# Nanobody replacements against an MSMEG_0570 family protein

A lone methionine stood among the valines and charged side chains of a mostly helical site on the target, an MSMEG_0570 family protein from Actinomycetes. The binder was a nanobody (VHH).

Target sequence, possibly one domain of the protein: MPEMTFDVRWPDGSVDRCYSPSLVMHDHLTDGASYTVDDFVRRSVSALDTASERVRAKYGFACTSAMATSEQIVSRSARFAGDAVVTVAQMHPPLDTPDPAGRRSQSVS

Starting nanobody: QLQLVESGGGLVQAGGSMRLSCAASRNTLIFTMGWHRQAPGKQRELVAKIGLRTTDYADSVKGRFTISRDNTKNTVYLQMNSLKVEDTAVYYCAARRISKREIYWGQGTQVTVSS

In silico complex, binder last:
Amino acid sequence: MPEMTFDVRWPDGSVDRCYSPSLVMHDHLTDGASYTVDDFVRRSVSALDTASERVRAKYGFACTSAMATSEQIVSRSARFAGDAVVTVAQMHPPLDTPDPAGRRSQSVS
Amino acid sequence: QLQLVESGGGLVQAGGSMRLSCAASRNTLIFTMGWHRQAPGKQRELVAKIGLRTTDYADSVKGRFTISRDNTKNTVYLQMNSLKVEDTAVYYCAARRISKREIYWGQGTQVTVSS
């Protein structure tokens, strides 16, 4: 499965680069969007668990990078209030923007 | 595998307080952790659970019990206040990984509330 990265701007302005073993993060997060800390943690850990299970189901081994990213996010979030604001940015590779001809990215969802 | 070891149980008078601990053999970050209890002759029942940033309690313990976790110590706590005789039970720590059906159980710790 393809890998992706995304940046997380925490309420104090600091930025973490996070990794996912799957483009499934695009199903849960939107590039440029803001979330509460509570909502962001729930979305991202759920997405990473889905990514991890897809790797396990297909290849038969645990996806340690998805688990590491979940730990990174939850650990970092602990010092912020649940209603504080987190911004997601720089989701790479991005979802392709549909052109007027209707062509879409060949990424597998 | 995940191993869970409960501690902190014992004898306490009604109206008293007690704190149970559950030490896990690994990081529990992606698990829903919980406490269940089983009184003599009754079925095991959920007492409290703690997810990533949420908590839930059985109606019978709301306002008296508080579940919390310390991820740096891989430990989950149950603070029990205003204890009643009907809280007497064996208390079990439980863990379920997100999106999995399997539940890991501890061996249990006895809590006895005397009148």
């Amino acid at each position: 499965m393809p890998e992706m990265t995304f940046d997380v701007r925490w309420p104090d302005g600091s930025v973490d680069r996070c990794y996912s073993p799957s483009l499934v993060m695009h199903d849960h997060l939107t590039d440029g969007a803001s979330y509460t800390v509570d909502d962001f943690v729930r979305r991202s850990v759920s997405a990473l668990d889905t990514a991890s299970e897809r790797v396990r189901a297909k290849y038969g081994f645990a996806c340690t990078s998805a688990m590491a990213t979940s730990e990174q996010i939850v650990s970092r979030s602990a010092r912020f209030a649940g209603d504080a604001v987190v911004t997601v940015a720089q989701m790479h590779p991005p979802l392709d923007t549909p052109d007027p001809a209707g062509r879409r990215s060949q990424s597998v969802s | 595998q995940l191993q869970l070891v409960e501690s902190g149980g014992g004898l306490v008078q009604a109206g008293g307080s007690m704190r149970l601990s559950c030490a896990a053999s690994r990081n529990t970050l992606i698990f829903t952790m919980g406490w269940h209890r089983q009184a003599p002759g009754k079925q095991r029942e959920l007492v409290a659970k703690i997810g990533l940033r949420t908590t839930d309690y059985a109606d019978s313990v709301k306002g008296r019990f508080t579940i919390s976790r310390d991820n740096t110590k891989n430990t989950v706590y149950l603070q029990m206040n205003s204890l009643k005789v009907e809280d007497t039970a064996v208390y079990y720590c439980a863990a379920r990984r997100i999106s999995k059906r399997e539940i890991y159980w501890g061996q249990g710790t006895q809590v006895t509330v005397s009148s």

All structures and binding effects described here were computed and should not be taken as experimental findings. Residues were numbered sequentially along each chain, without an antibody numbering scheme. Each candidate was made from the incumbent, the best design up to that point, and compared with it.

1. Logged R53I in the binder's CDR2 with R97N, I98N and K100E in CDR3. Predicted affinity for the target: worsened. The set removed three positive charges and added a negative one. Neither this candidate nor the starting design could be placed reliably on the target, so no contact explained the loss. The starting design remained the incumbent.

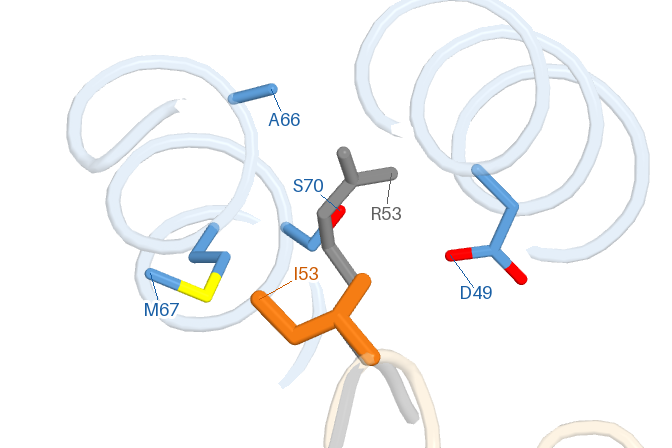
R53I near target D49, A66, M67 and S70, with the old binder laid onto the new pose, the old side chain gray, the new one orange and target residues blue. Dashes in these pictures mark polar contacts in a single prediction; the text goes by what most predictions agree on, which may be fewer bonds.

2. The combination of L29E, L52W, R97K and I98V was expected to weaken binding. It put an acid in CDR1, a bulky ring in CDR2 and two conservative replacements in CDR3. The binding position was still uncertain, leaving the decline without a structural explanation, and none of the four was kept.

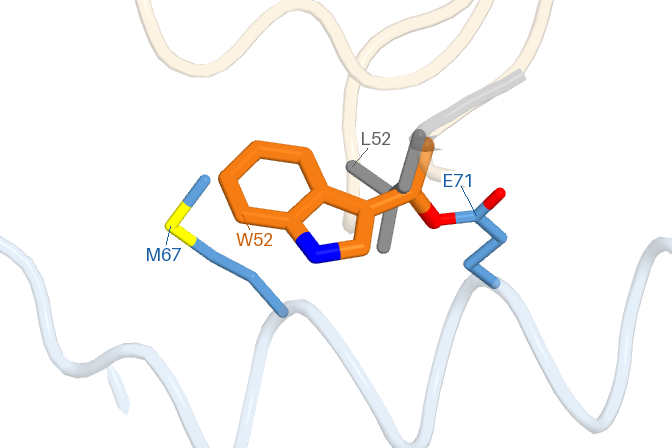
L52W near target M67 and E71, with the old binder laid onto the new pose.

3. After I30L in CDR1, the modelled affinity was about the same. Leucine moved the branch point of the side chain while preserving its size and hydrophobic character. Neither version gave a dependable pose, and isoleucine stayed.

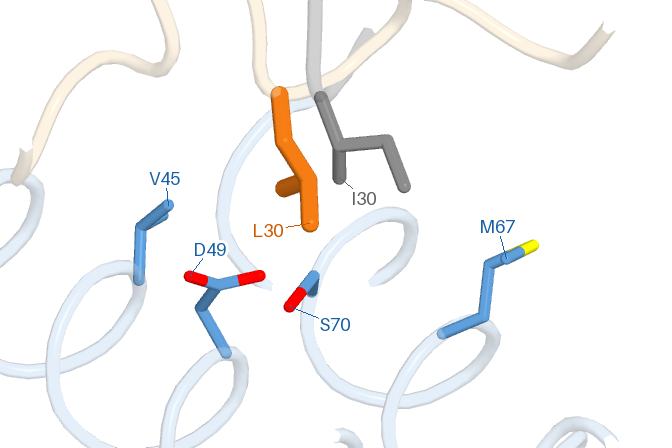
I30L with target V45, D49, M67 and S70.

4. Logged I30F. Predicted affinity: improved. The binder now had a well-defined pose, with its F30 ring against target V45, L48, D49, S52, M67 and S70. A broad, flat side chain probably filled this space between helices more fully than either isoleucine or leucine could. This candidate became the incumbent.

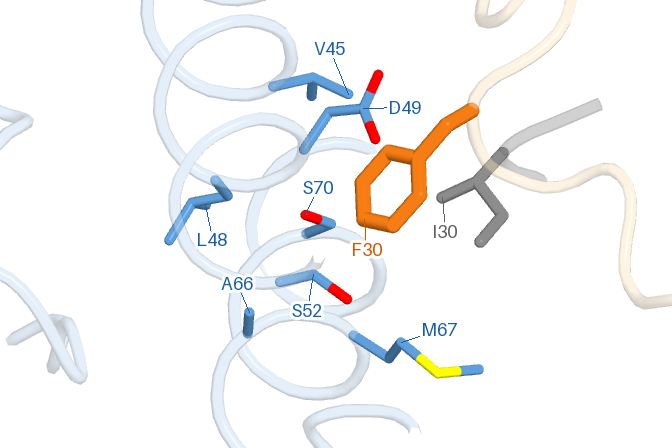
I30F with target V45, L48, D49, S52, A66, M67 and S70.

5. R97S in CDR3 was expected to leave binding roughly as it was. Binder R97 had formed salt bridges with target D49 and E53, whereas serine only grazed D49. The arginine had also lain near the positive charge of target R56, so relief from that repulsion may have offset the lost bridges. The incumbent kept R97.

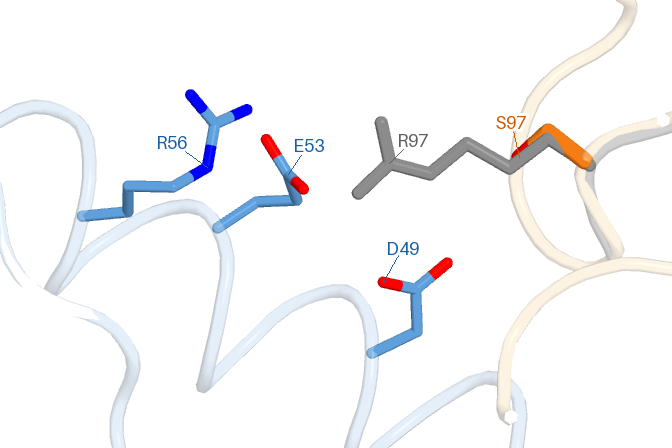
R97S with target D49, E53 and R56.

6. After L29I in CDR1, the computed affinity was higher. Leucine had rested on target M67 and E71, and isoleucine reached S70 as well. Elsewhere, binder N27 gained a hydrogen bond to target E71, binder F30 met target A66, and binder I98 met target V45. Branching closer to the backbone may have seated the loop, and with it the binder, more snugly. The replacement was carried forward.

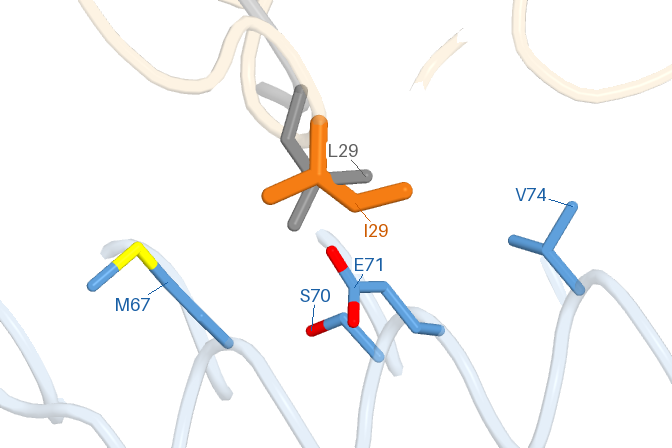
L29I with target M67, S70, E71 and V74.

7. Logged I29L, L52W, R53L and K100Y. Predicted affinity: much worse. The candidate had no reliable pose and was dropped. In the incumbent, binder L52 lay on target V41, V45 and V74, while binder R53 and K100 paired with target D38 and E53, respectively. Tryptophan may have crowded the valines, but the set also removed both charges and undid the previous gain, so the causes could not be separated.

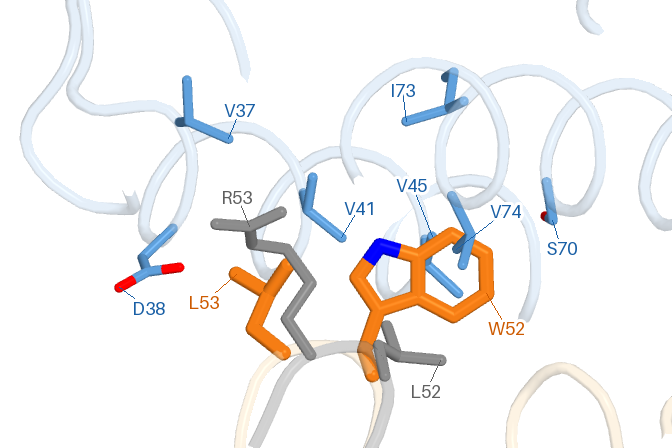
R53L and L52W laid onto the earlier pose, near target V37, D38, V41, V45 and V74.

8. L52V in CDR2 was expected to weaken binding. Valine touched the same target residues as leucine, V41, V45 and V74, and binder R26 was no longer near the like charge of target R56. These contacts did not explain the loss, although the shorter side chain may have fitted the valine patch more loosely. L52 was retained.

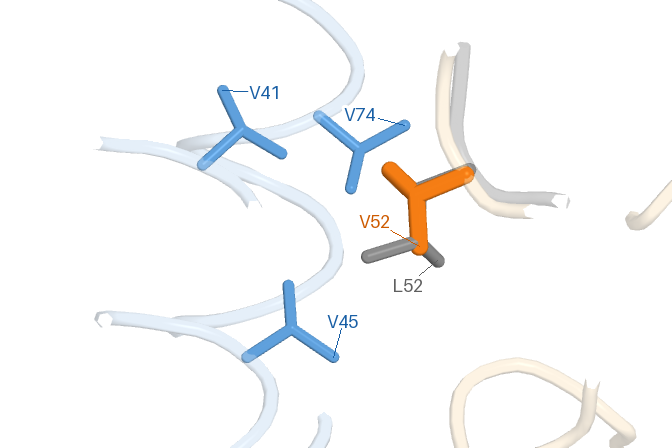
L52V with target V41, V45 and V74.

9. After I29P, F30V, L52V and R53K, the modelled affinity was far lower. The pose became uncertain. Binder R53 had paired with target D38 and hydrogen-bonded to the S77 side chain and the backbone of S77 and F80, a network that lysine would probably struggle to reproduce. The set also removed the CDR1 ring, constrained the neighbouring backbone with proline and repeated the unfavorable L52V. Any of these could have contributed, and the incumbent stood.

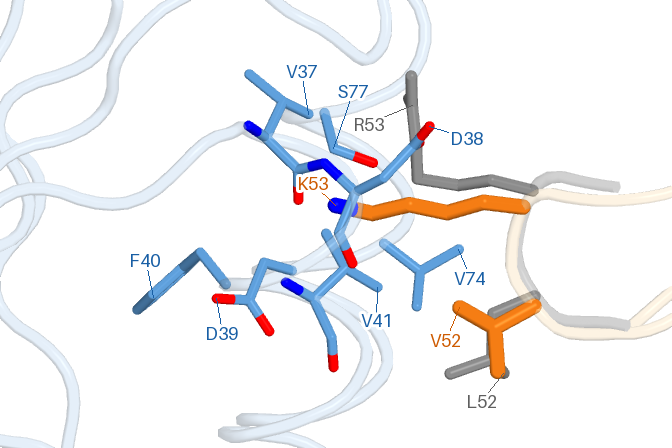
R53K and L52V laid onto the earlier pose, near target V37, D38, V41, V74 and S77.

10. Logged R26Q, F30D, R53G and R97S. Predicted affinity: sharply worsened. No convincing pose remained. Glutamine removed a binder charge near target R56, and R97S alone had been tolerated earlier. Suspicion therefore fell on aspartate, which offered a charge to a largely hydrophobic pocket, and glycine, which left no side chain to reach target D38 and S77. Neither was tested alone, and the set was discarded.

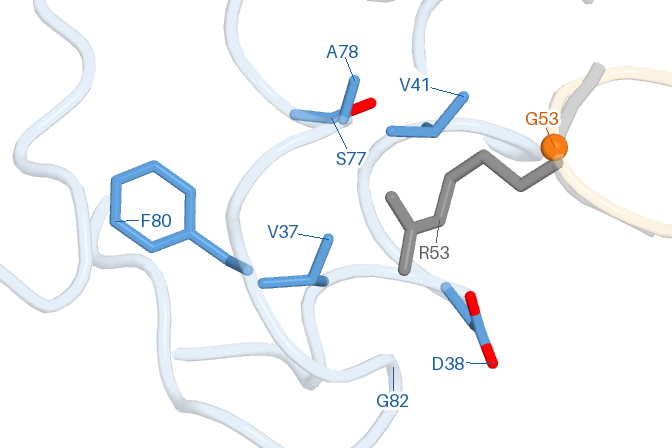
R53G laid onto the earlier pose, near target V37, D38, V41, S77 and F80.

11. K100R in CDR3 was expected to leave binding essentially unchanged. Lysine and arginine each formed a salt bridge with target E53, suggesting that either positive group served equally well here. The incumbent kept lysine.

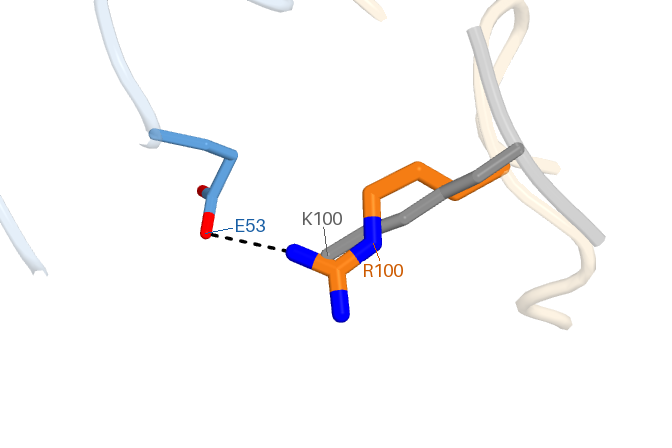
K100R with target E53.

12. After I29L, I98L, S99D and K100R, the computed affinity was much lower. Binder S99 had hydrogen-bonded to target D49 through both side chain and backbone. Aspartate bonded to target S46 instead, plausibly repelled by D49. Binder L98 kept target V45 but lost S46, and binder R100 had no stable partner. Although binder L29 retained its neighbours, binder N27, F30 and L52 lost target E71, A66 and V74, respectively. This widespread loosening could not be assigned to one replacement, and none was kept.

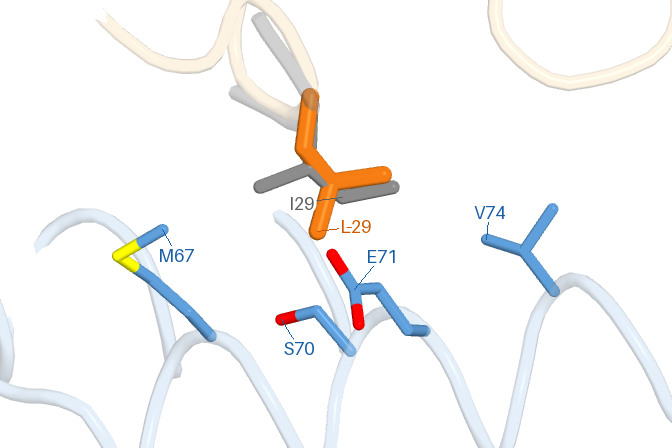
I29L with target M67, S70, E71 and V74.

13. Logged T28I, T32D, T55A and K100R. Predicted affinity: improved. In CDR1, binder D32 formed a salt bridge with target R42 where threonine had made no lasting contact, and binder I98 also came to rest on R42. Binder positions 28 and 55 had no steady partners before or after, while R100 lay against target E53 without the former salt bridge. The new charge pair was the likeliest source of the gain, though no candidate isolated it. All four replacements entered the incumbent.

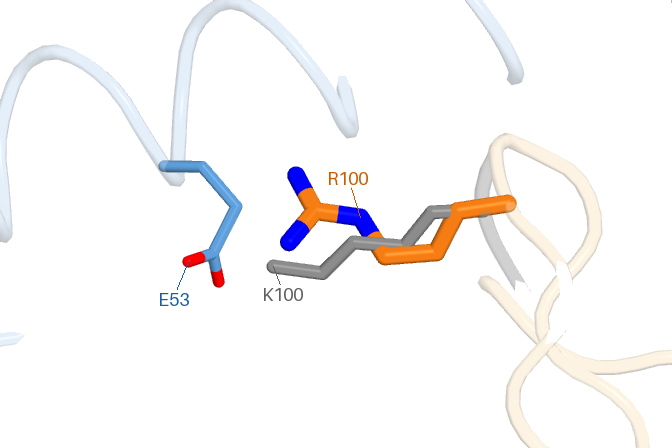
K100R with target E53.

14. T54S in CDR2 was expected to make little difference to binding. Serine kept the hydroxyl and shed a methyl group at a position that did not engage the target in either form. Binder I29 lost its contact with target M67 at no evident cost. The incumbent kept threonine.

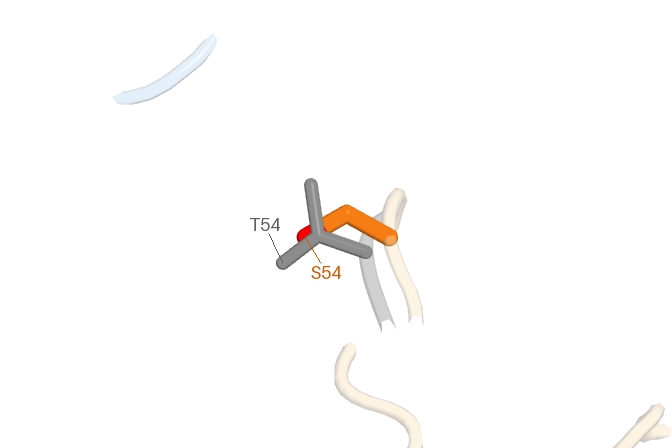
T54S, with no target residue close enough to be drawn.

15. After R101P in CDR3, the modelled affinity was lower. Neither residue made a stable contact with the target, so the effect was probably indirect. Binder R96 came near the like charge of target R42, and binder S99 lost its packing against target D49, consistent with proline bending the loop into a less suitable shape. R101 stayed.

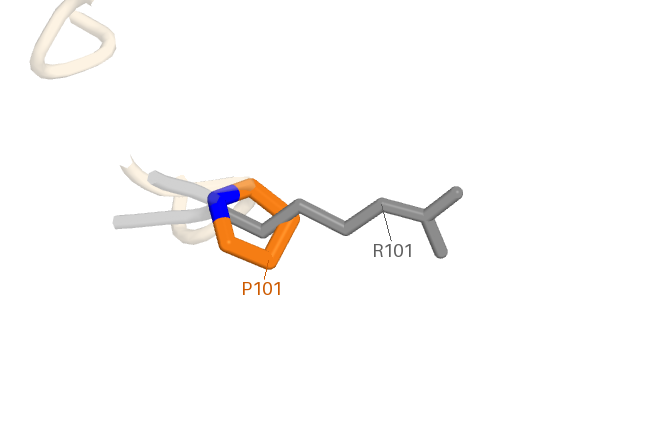
R101P, with no target residue close enough to be drawn.

16. Logged I29L, D32T, R96E and R100P. Predicted affinity: far worse. The binder could no longer be placed with confidence. In the incumbent, I29 covered target M67, S70, E71 and V74, binder D32 paired with target R42, and binder R100 leaned on target E53, while R96 had no steady partner. Poorer CDR1 packing, removal of the acid at 32, and a charge reversal and proline in CDR3 were all possible causes. The incumbent was unchanged.

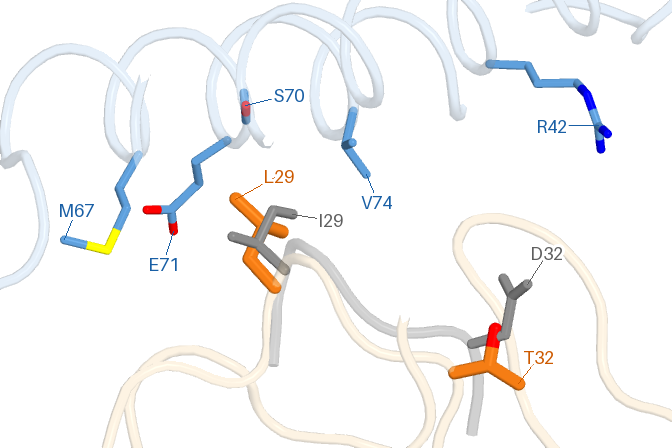
I29L and D32T with target R42, M67, S70, E71 and V74.

17. F30L was expected to weaken binding greatly. Phenylalanine had sat among target V45, L48, D49, S52, A66 and M67, but the pose shifted and leucine landed on S70, E71 and V74. Binder N27 and I29 both lost target M67, and I29 also lost S70. New packing of binder S99 against target V45 and S46 did not compensate. This single replacement suggested that the ring held the binder in register, and F30 was kept.

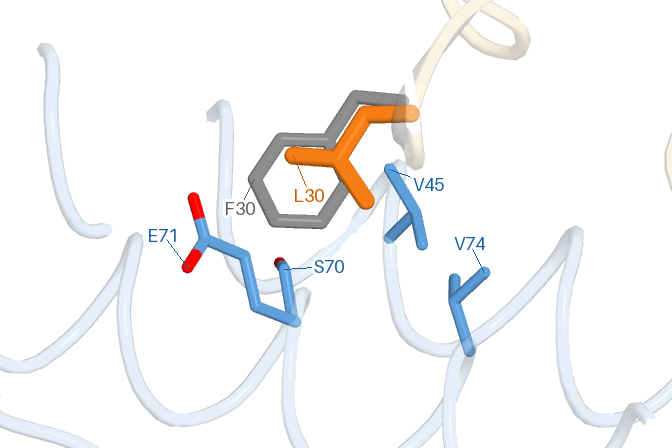
F30L near target V45, S70, E71 and V74, with the old binder laid onto the new pose.

The best design overall was candidate 13, which carried T28I, L29I, I30F, T32D, T55A and K100R. It had a confidently modelled interface and was predicted to bind far better than the starting nanobody.

Final sequence: QLQLVESGGGLVQAGGSMRLSCAASRNIIFFDMGWHRQAPGKQRELVAKIGLRTADYADSVKGRFTISRDNTKNTVYLQMNSLKVEDTAVYYCAARRISRREIYWGQGTQVTVSS

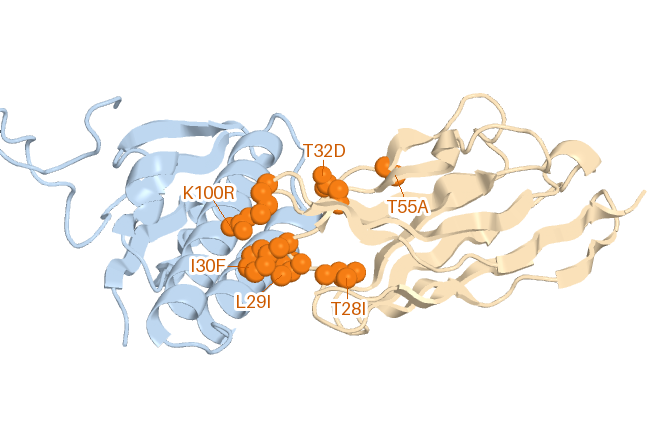
The whole final complex, with the target pale blue, the binder pale orange and the side chains that differ from the start as orange spheres.

Above all, the predictions favored phenylalanine at binder position 30, lodged between target V45, L48 and M67, where neither leucine nor isoleucine was an adequate substitute. Around it they preferred particular hydrophobic shapes: isoleucine over leucine at 29, against target M67, S70 and E71, and leucine over valine at 52, on target V41, V45 and V74.

The favored design surrounded this core with complementary polar groups. Binder D32 faced target R42, binder R53 engaged target D38 and S77, and binder N27 and S99 hydrogen-bonded to target E71 and D49, respectively, though none of these was tested alone. Positions 97 and 100 were more forgiving, accepting serine at the first and either lysine or arginine at the second. The predictions argued against losing the ring at 30, shortening 52 or putting proline at 101. On the weaker evidence of combined replacements, they also argued against giving up binder R53 or placing an acid beside target D49.